Recognizing a loop-built site on a Bacteroides thiol-disulfide oxidoreductase

The site on this Bacteroides thiol-disulfide oxidoreductase poses a problem of mixed chemistry. Built mostly from loops, it sets a tryptophan and several aliphatic side chains among aspartates and exposed backbone groups. A partner must cover the nonpolar surface while satisfying the polar atoms it buries. Every structure and outcome here is computed, and none has been tested by experiment.

Target sequence: SNAKVTVGKSAPYFSLPNEKGEKLSRSAERFRNRYLLLNFWASWCDPQPEANAELKRLNKEYKKNKNFAMLGISLDIDREAWETAIKKDTLSWDQVCDFTGLSSETAKQYAILTLPTNILLSPTGKILARDIQGEALTGKLKELLKTE

Starting binder, a 93-residue minibinder: SEVDKLAQKIAKFKREHKEALGMKITASLDDDDGYPVLRFKIEFKNKSALRKFLKFLKSQPNDKITMEEDIDIDDDDVELELSIRDNRSRRRR

Folding the sequences together gives this model.
């Protein structure tokens, strides 16, 4: 059962290194008390059409909003593939990867079944939505962040 | 794992050929009775692009991996569904 990763439940813990090797968790200052959009991805698969454009638009729109943050969690095993994809696709929000690939403990705990997958967390770390994208994601964020 | 390594080789091939072949790759992670299966759904611009990718796969022999290919071609779509798993992890019923 995936009861611990359903909407309304507390999200599993994670602690994963960014490009500089700094371990980031939900308690990191840049994520504390914020809505947090987790984007699970890998360089070997492509998002749905316009999905990356949407993430970039959200990043730009909410860049200065102190109540929102985004985090990319990659299932790559090769650092160069990961860093190249970040640069080529302009994934300019916080990015982490521990290079464990399909053996990723975080992906297992979050019950990741497809890539890419978005998961939206509340400021207290509860799961608000899974597999959310497009107008559903945009609308949800406008409602939660009181922007129009 | 050997499955992860193949996925990374596919990523490299995609980076080198994406625009020319019109490749789009999505993936799912299945749990088949405790054994992970990685499934790719790969779209291609045309039949020639698919053949180039299949030639690439044949050049990557790995007897530690089982690959199952399901090809779907119609007037507007050329698609490969590729399922890969580690041979050393025998499938349990």
């Amino acid at each position: 059962s995936n009861a611990k990763v359903t909407v309304g439940k507390s999200a599993p813990y994670f602690s994963l290194p960014n490009e500089k090797g700094e371990k980031l968790s939900r308690s990191a200052e840049r994520f504390r008390n914020r809505y947090l959009l987790l984007n699970f991805w890998a360089s070997w698969c492509d998002p749905q059409p316009e999905a990356n454009a949407e993430l970039k638009r959200l990043n730009k729109e909410y860049k200065k909003n102190k109540n929102f943050a985004m985090l990319g969690i990659s299932l790559d095993i090769d650092r160069e593939a990961w860093e190249t994809a970040i640069k080529k696709d302009t994934l300019s929000w916080d990015q982490v990867c521990d290079f464990t690939g399909l053996s990723s403990e975080t992906a297992k705990q979050y019950a990741i079944l497809t890539l890419p997958t978005n998961i939206l967390l509340s400021p207290t770390g509860k799961i608000l939505a899974r597999d959310i994208q497009g107008e559903a994601l945009t609308g949800k964020l406008k409602e939660l962040l009181k922007t129009e | 794992s050997e499955v992860d390594k193949l996925a990374q080789k596919i990523a490299k091939f995609k980076r080198e050929h994406k625009e020319a072949l019109g490749m789009k790759i999505t993936a799912s992670l299945d749990d088949d009775d405790g054994y992970p299966v990685l499934r790719f759904k790969i779209e291609f611009k045309n039949k020639s692009a698919l053949r180039k990718f299949l030639k690439f796969l044949k050049s990557q022999p790995n007897d530690k991996i089982t690959m199952e290919e399901d090809i779907d071609i119609d007037d507007d779509d050329v698609e490969l569904e590729l399922s890969i798993r580690d041979n050393r992890s025998r499938r349990r019923r």

The binder's first helix lies against target Trp44, Ile77 and Leu102, while its first strand forms backbone hydrogen bonds with target Asp46, Leu113 and Leu115. Each variant is made from, and compared with, the best design so far, called the parent. Mutations are always in the binder.

1. Asp4 to Asn and Ala11 to Leu alter the first helix. Asp4 contacts target Ile77, Gly101 and Leu102 and hydrogen-bonds to the Leu102 backbone, while Ala11 rests against target Trp44. When both are applied, predicted binding weakens sharply, and the parent stays. No reliable bound arrangement emerges. Lost charge or crowding beside the tryptophan could be responsible.

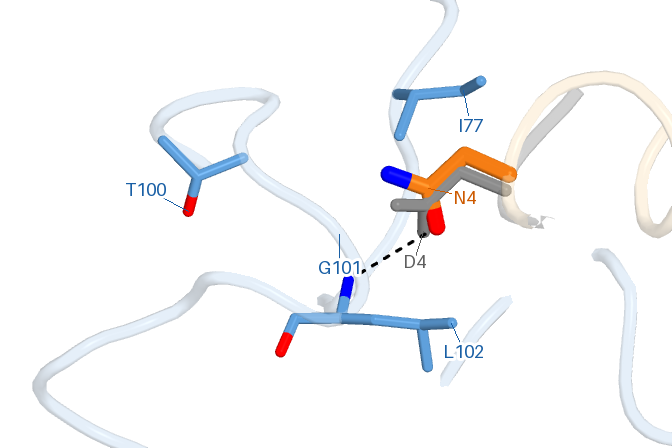
Asp4 to Asn near target Ile77, Gly101 and Leu102, with the old side chain gray, the new one orange and target residues blue. Each close-up shows one of several predicted models, with close polar atoms joined by dashes; the text counts only contacts that most of the models share.

2. Asp4 to Met is paired with Lys14 to Phe. Helical Lys14 forms a salt bridge with target Asp46 and a hydrogen bond to the target's Ser43 backbone. As a result of the pair, much predicted affinity is lost, and neither is kept. The binder's placement becomes uncertain. Neither new side chain can reproduce its predecessor's polar bonds, a plausible cause that cannot be assigned to one position.

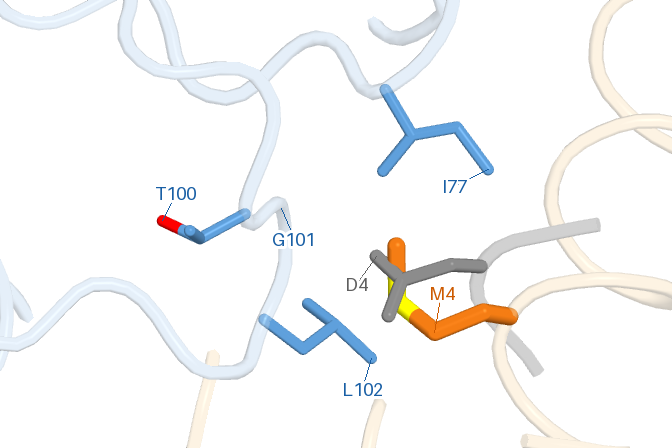
Asp4 to Met beside target Ile77, Thr100, Gly101 and Leu102.

3. Lys24 to Ile changes a first-strand residue that only grazes target Asp46. The mutation renders the binder more potent in the prediction, and this variant becomes the parent. Isoleucine makes the same marginal contact, so contacts do not explain the gain. Beta-branched residues favor extended backbones, and this one may steady the strand that meets the target.

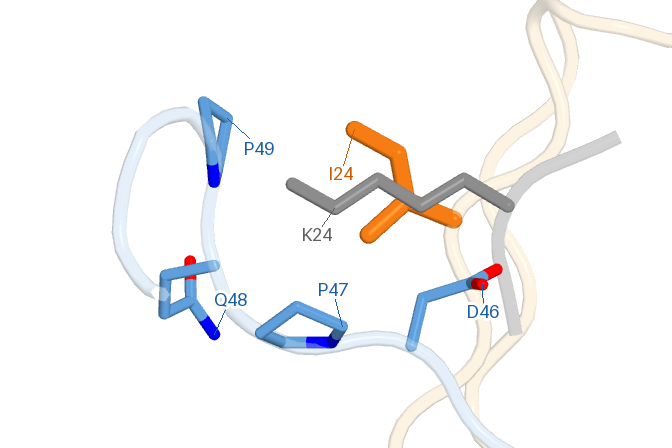
Lys24 to Ile near target Asp46, Pro47, Gln48 and Pro49.

4. Arg15 to Gln accompanies Leu29 to Phe. Helical Arg15 brushes target Thr84 and Lys88, while Leu29, in the first strand, contacts target Leu102 and pairs with the Leu113 backbone. The predicted consequence is weakened binding, so the parent stands. Gln15 makes no lasting contact, and Phe29 adds target Ile112, Leu113 and Leu115 to its side-chain neighbors. However, binder Gln8 and Lys14 lose packing against target Asp78 and Asp46, respectively. The ring may displace the helix, though the arginine's loss could also matter.

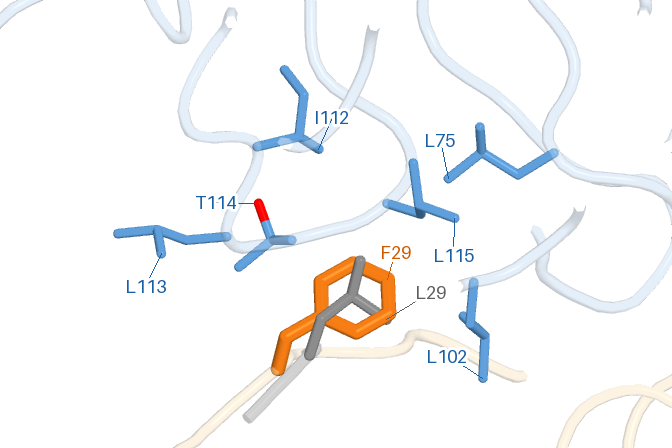
Leu29 to Phe among target Leu75, Leu102, Ile112, Leu113 and Leu115.

5. Lys41 to Asp reverses a charge in the second strand, at a position that does not engage the target. When it is applied, binding should persist essentially unchanged, and the parent is retained. The aspartate also stays clear of the target, probably too far away for its charge to matter.

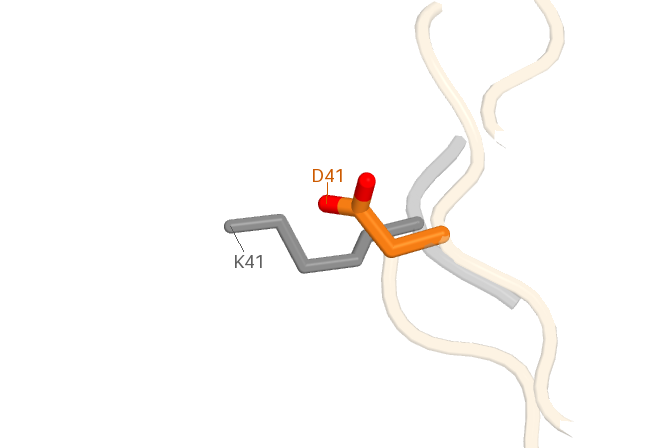
Lys41 to Asp, with no target residue close enough to draw.

6. Ile71 to Val shortens a third-strand residue outside the interface. As a result, predicted affinity is neither appreciably gained nor lost, and the mutation is not adopted. Valine likewise makes no persistent target contact and presumably preserves the strand.

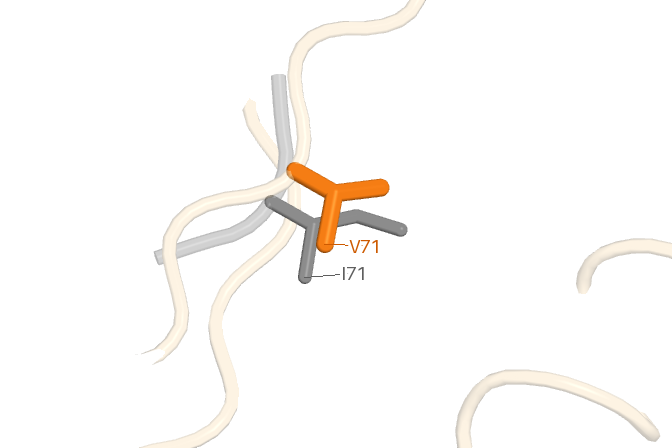
Ile71 to Val, with no target residue within drawing range.

7. Leu38 to Val affects a second-strand side chain that touches target Trp44 and Leu102. It renders the binder less potent in the model and is discarded. Valine keeps the Leu102 contact but misses the tryptophan, and binder Lys14 loses packing against target Asp46. Leucine's shape seems better suited to spanning the two nonpolar residues.

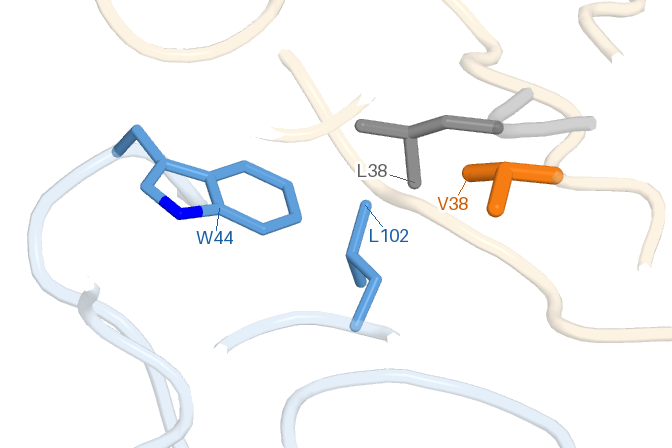
Leu38 to Val beside target Trp44 and Leu102.

8. Asp4 to Gly and Ala7 to Gly remove two helical side chains, the first bonded to the target's Leu102 backbone and the second lying against target Trp44. The computed consequence is greatly weakened binding, and the parent remains. No dependable complex is obtained. The glycines may loosen the helix as well as erase contacts. All three severe losses so far replace Asp4, which implicates it, although it is never mutated alone.

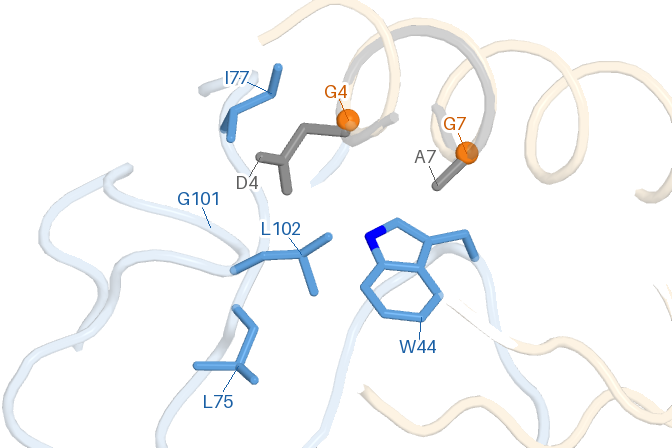
Asp4 to Gly and Ala7 to Gly, laid onto the parent's pose, near target Trp44, Ile77, Gly101 and Leu102.

9. Lys5 to Leu joins Leu38 to Phe. Helical Lys5 skims target Ile77, and Leu38 spans target Trp44 and Leu102. When these are applied, modelled binding weakens, and both are dropped. Leu5 has no stable target contact, and Phe38 retains only Leu102. Binder Lys14 and Ile25 now meet Trp44, but binder Gln8 loses its hydrogen bond to target Asp76 and its Asp78 contact, and Lys14 its packing against Asp46. Position 38 may need a particular shape more than bulk, though Leu5 could contribute.

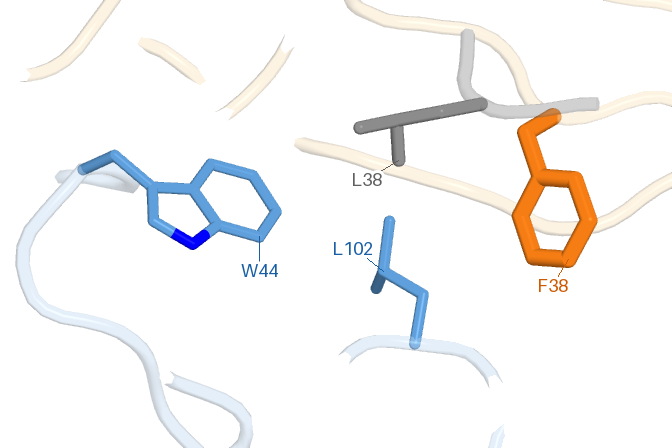
Leu38 to Phe next to target Trp44 and Leu102.

10. Gln8 to Phe comes with Ile25 to Val. Helical Gln8 hydrogen-bonds to target Asp76 and contacts Ile77 and Asp78, while first-strand Ile25 touches target Cys45 and bonds through its backbone to Asp46. As a result, predicted affinity is lost, and the parent is kept. Val25 preserves those interactions. Phe8 reaches target Ala81 but gives up the hydrogen bond. A large ring may suit this acidic loop poorly, though the valine cannot be excluded.

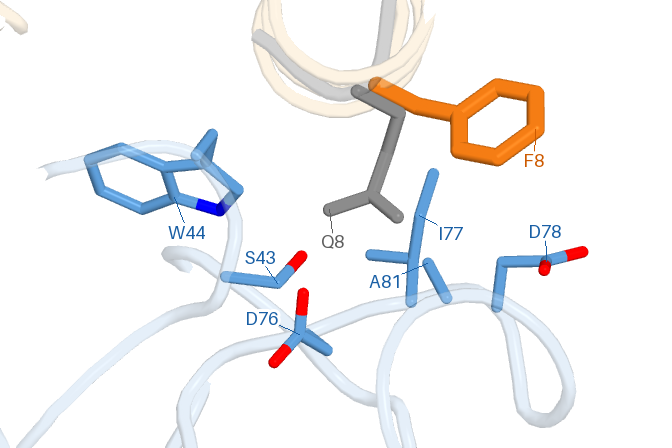
Gln8 to Phe facing target Asp76, Ile77, Asp78 and Ala81.

11. Ala7 to Leu enlarges a helical residue adjoining target Trp44. It renders the binder neither more nor less potent in the prediction and is not carried forward. Leu7 additionally reaches target Leu102, and binder Ile24 meets target Gln48. Meanwhile binder Leu38 loses both Trp44 and Leu102, and binder Ile25 loses one hydrogen bond to Asp46. One leucine apparently takes over the other's job.

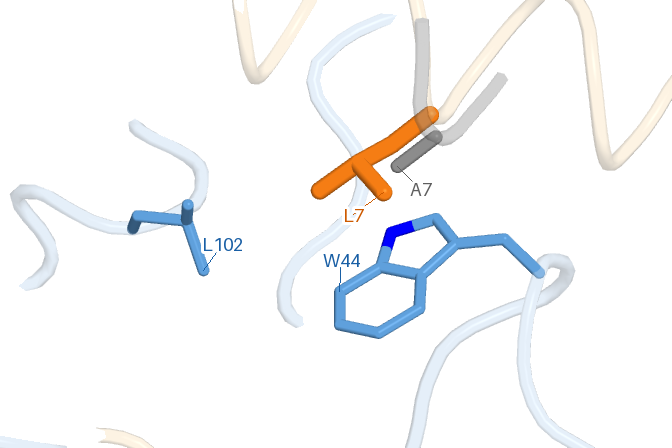
Ala7 to Leu beside target Trp44 and Leu102.

12. Gln8 to Leu replaces the amide that bonds to target Asp76 and lies along Ile77 and Asp78. The expected consequence is preserved binding, with no change of parent. Leu8 contacts target Trp44 and Ile77, while binder Ile25 slips off target Cys45. Nonpolar contact may compensate for the hydrogen bond, whose loss is therefore unlikely to explain variant 10 by itself.

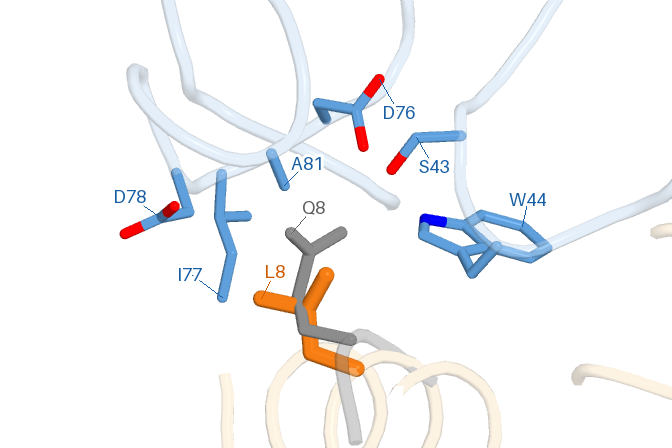
Gln8 to Leu near target Trp44, Asp76, Ile77 and Asp78.

13. Thr26 to Asp alters a first-strand residue in light contact with target Cys45, Asp46 and Gln48. When it is applied, binding should weaken, so threonine stays. Asp26 only grazes target Leu115. Repulsion from target Asp46 and aspartate's poor strand propensity are both plausible reasons.

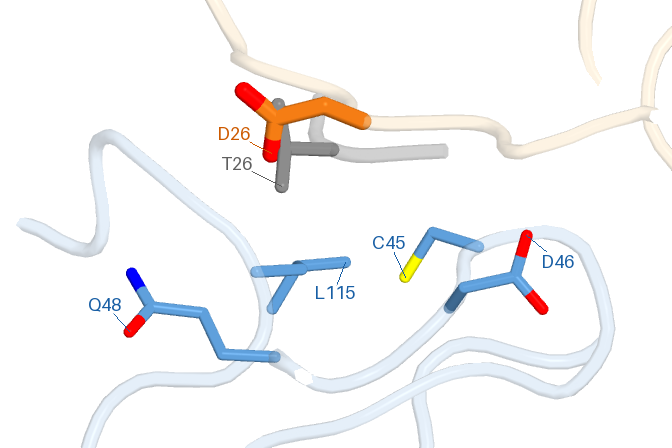
Thr26 to Asp near target Cys45, Asp46, Gln48 and Leu115.

14. Ala11 to His substitutes a ring for the helical methyl group against target Trp44. As a result, computed affinity is lost, and the variant is set aside. His11 keeps that contact and hydrogen-bonds to the target's Ser43 backbone, but binder Gln8 loses its Asp76 bond and binder Ile25 its Cys45 contact. Bulk here may prop the helix away, which would also fit variant 1.

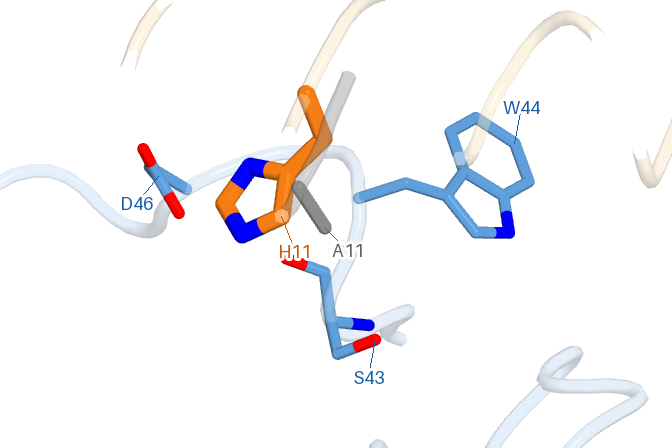
Ala11 to His beside target Ser43, Trp44 and Asp46.

15. Ile24 to Phe and Ala27 to Gly both lie in the first strand. Ile24 brushes target Asp46, while Ala27 touches target Trp44 and pairs with the Leu115 backbone. Together they leave predicted potency about the same, and the parent continues. Phe24 spreads over target Asp46, Pro47 and Gln48, while Gly27 keeps the backbone pairing but loses the tryptophan. The effects may cancel, or both may be small.

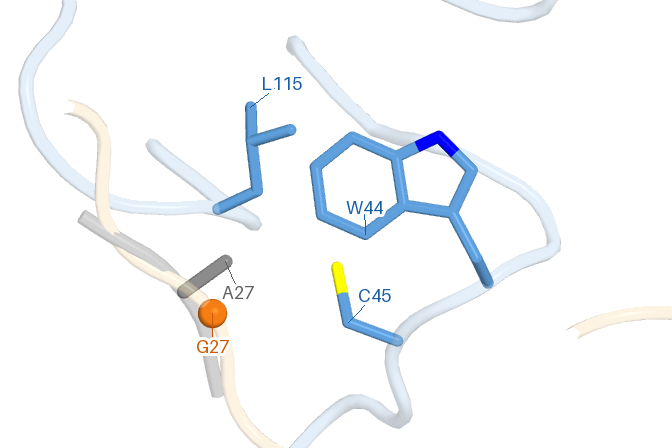
Ala27 to Gly near target Trp44, Cys45 and Leu115.

16. Ala11 to Gly is combined with Met23 to Tyr. Ala11 abuts target Trp44, and Met23, in a loop, has glancing contact with target Asp46. The predicted consequence is greatly strengthened binding, and both are kept. Gly11 only skims target Ser43 and Trp44, and Tyr23 remains marginal. Binder Gln8 gains contact with Trp44 and binder Leu29 with target Leu115, although binder Ile25 loses one hydrogen bond to Asp46. Glycine may let the helix settle closer, consistent with the results for larger residues, but the tyrosine's share is unresolved.

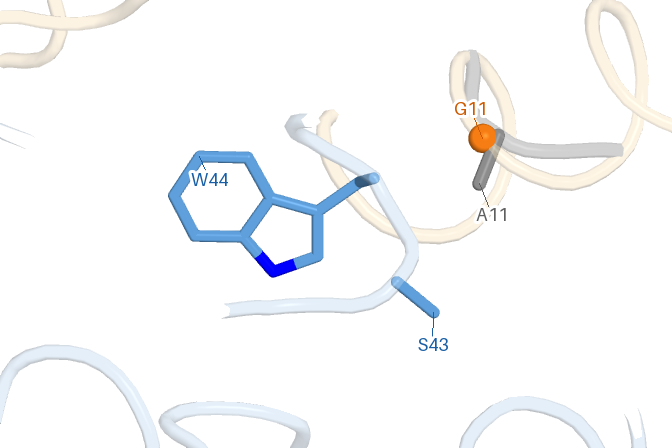
Ala11 to Gly beside target Ser43 and Trp44.

Variant 16 is the best design overall, carrying Ala11 to Gly, Met23 to Tyr and Lys24 to Ile. Its interface is confidently modelled, and its predicted binding far exceeds that of the starting design.

Final sequence: SEVDKLAQKIGKFKREHKEALGYIITASLDDDDGYPVLRFKIEFKNKSALRKFLKFLKSQPNDKITMEEDIDIDDDDVELELSIRDNRSRRRR

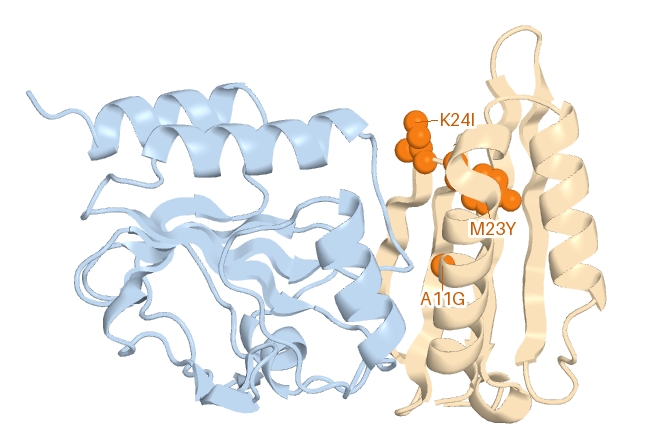
The final complex, with the target pale blue, the binder pale orange and side chains that differ from the start as orange spheres.

The predictions favor a binder that surrounds target Trp44 and Leu102 with well-fitted nonpolar groups: Val3, Ala7, Leu29, Pro36, Leu38 and Phe40. Position 7 also accepts leucine, while position 11 appears to need the smallest possible residue. Polar support comes from binder Asp4 at the target's Leu102 backbone and Lys14 at target Asp46, although neither is tested alone. Binder Gln8 bonds to the target's Asp76 to Asp78 loop, where leucine serves about as well.

The predictions also favor a first strand whose residues 25, 27 and 29 pair with the backbone of target Asp46, Leu115 and Leu113, with isoleucine preferred to lysine at 24 and threonine to aspartate at 26. They disfavor bulk at 11, valine at 38, an acid at 26 and, on the evidence of paired mutations only, replacement of Asp4 or phenylalanine at 8, 14, 29 or 38. An added contact often comes at the expense of existing ones nearby.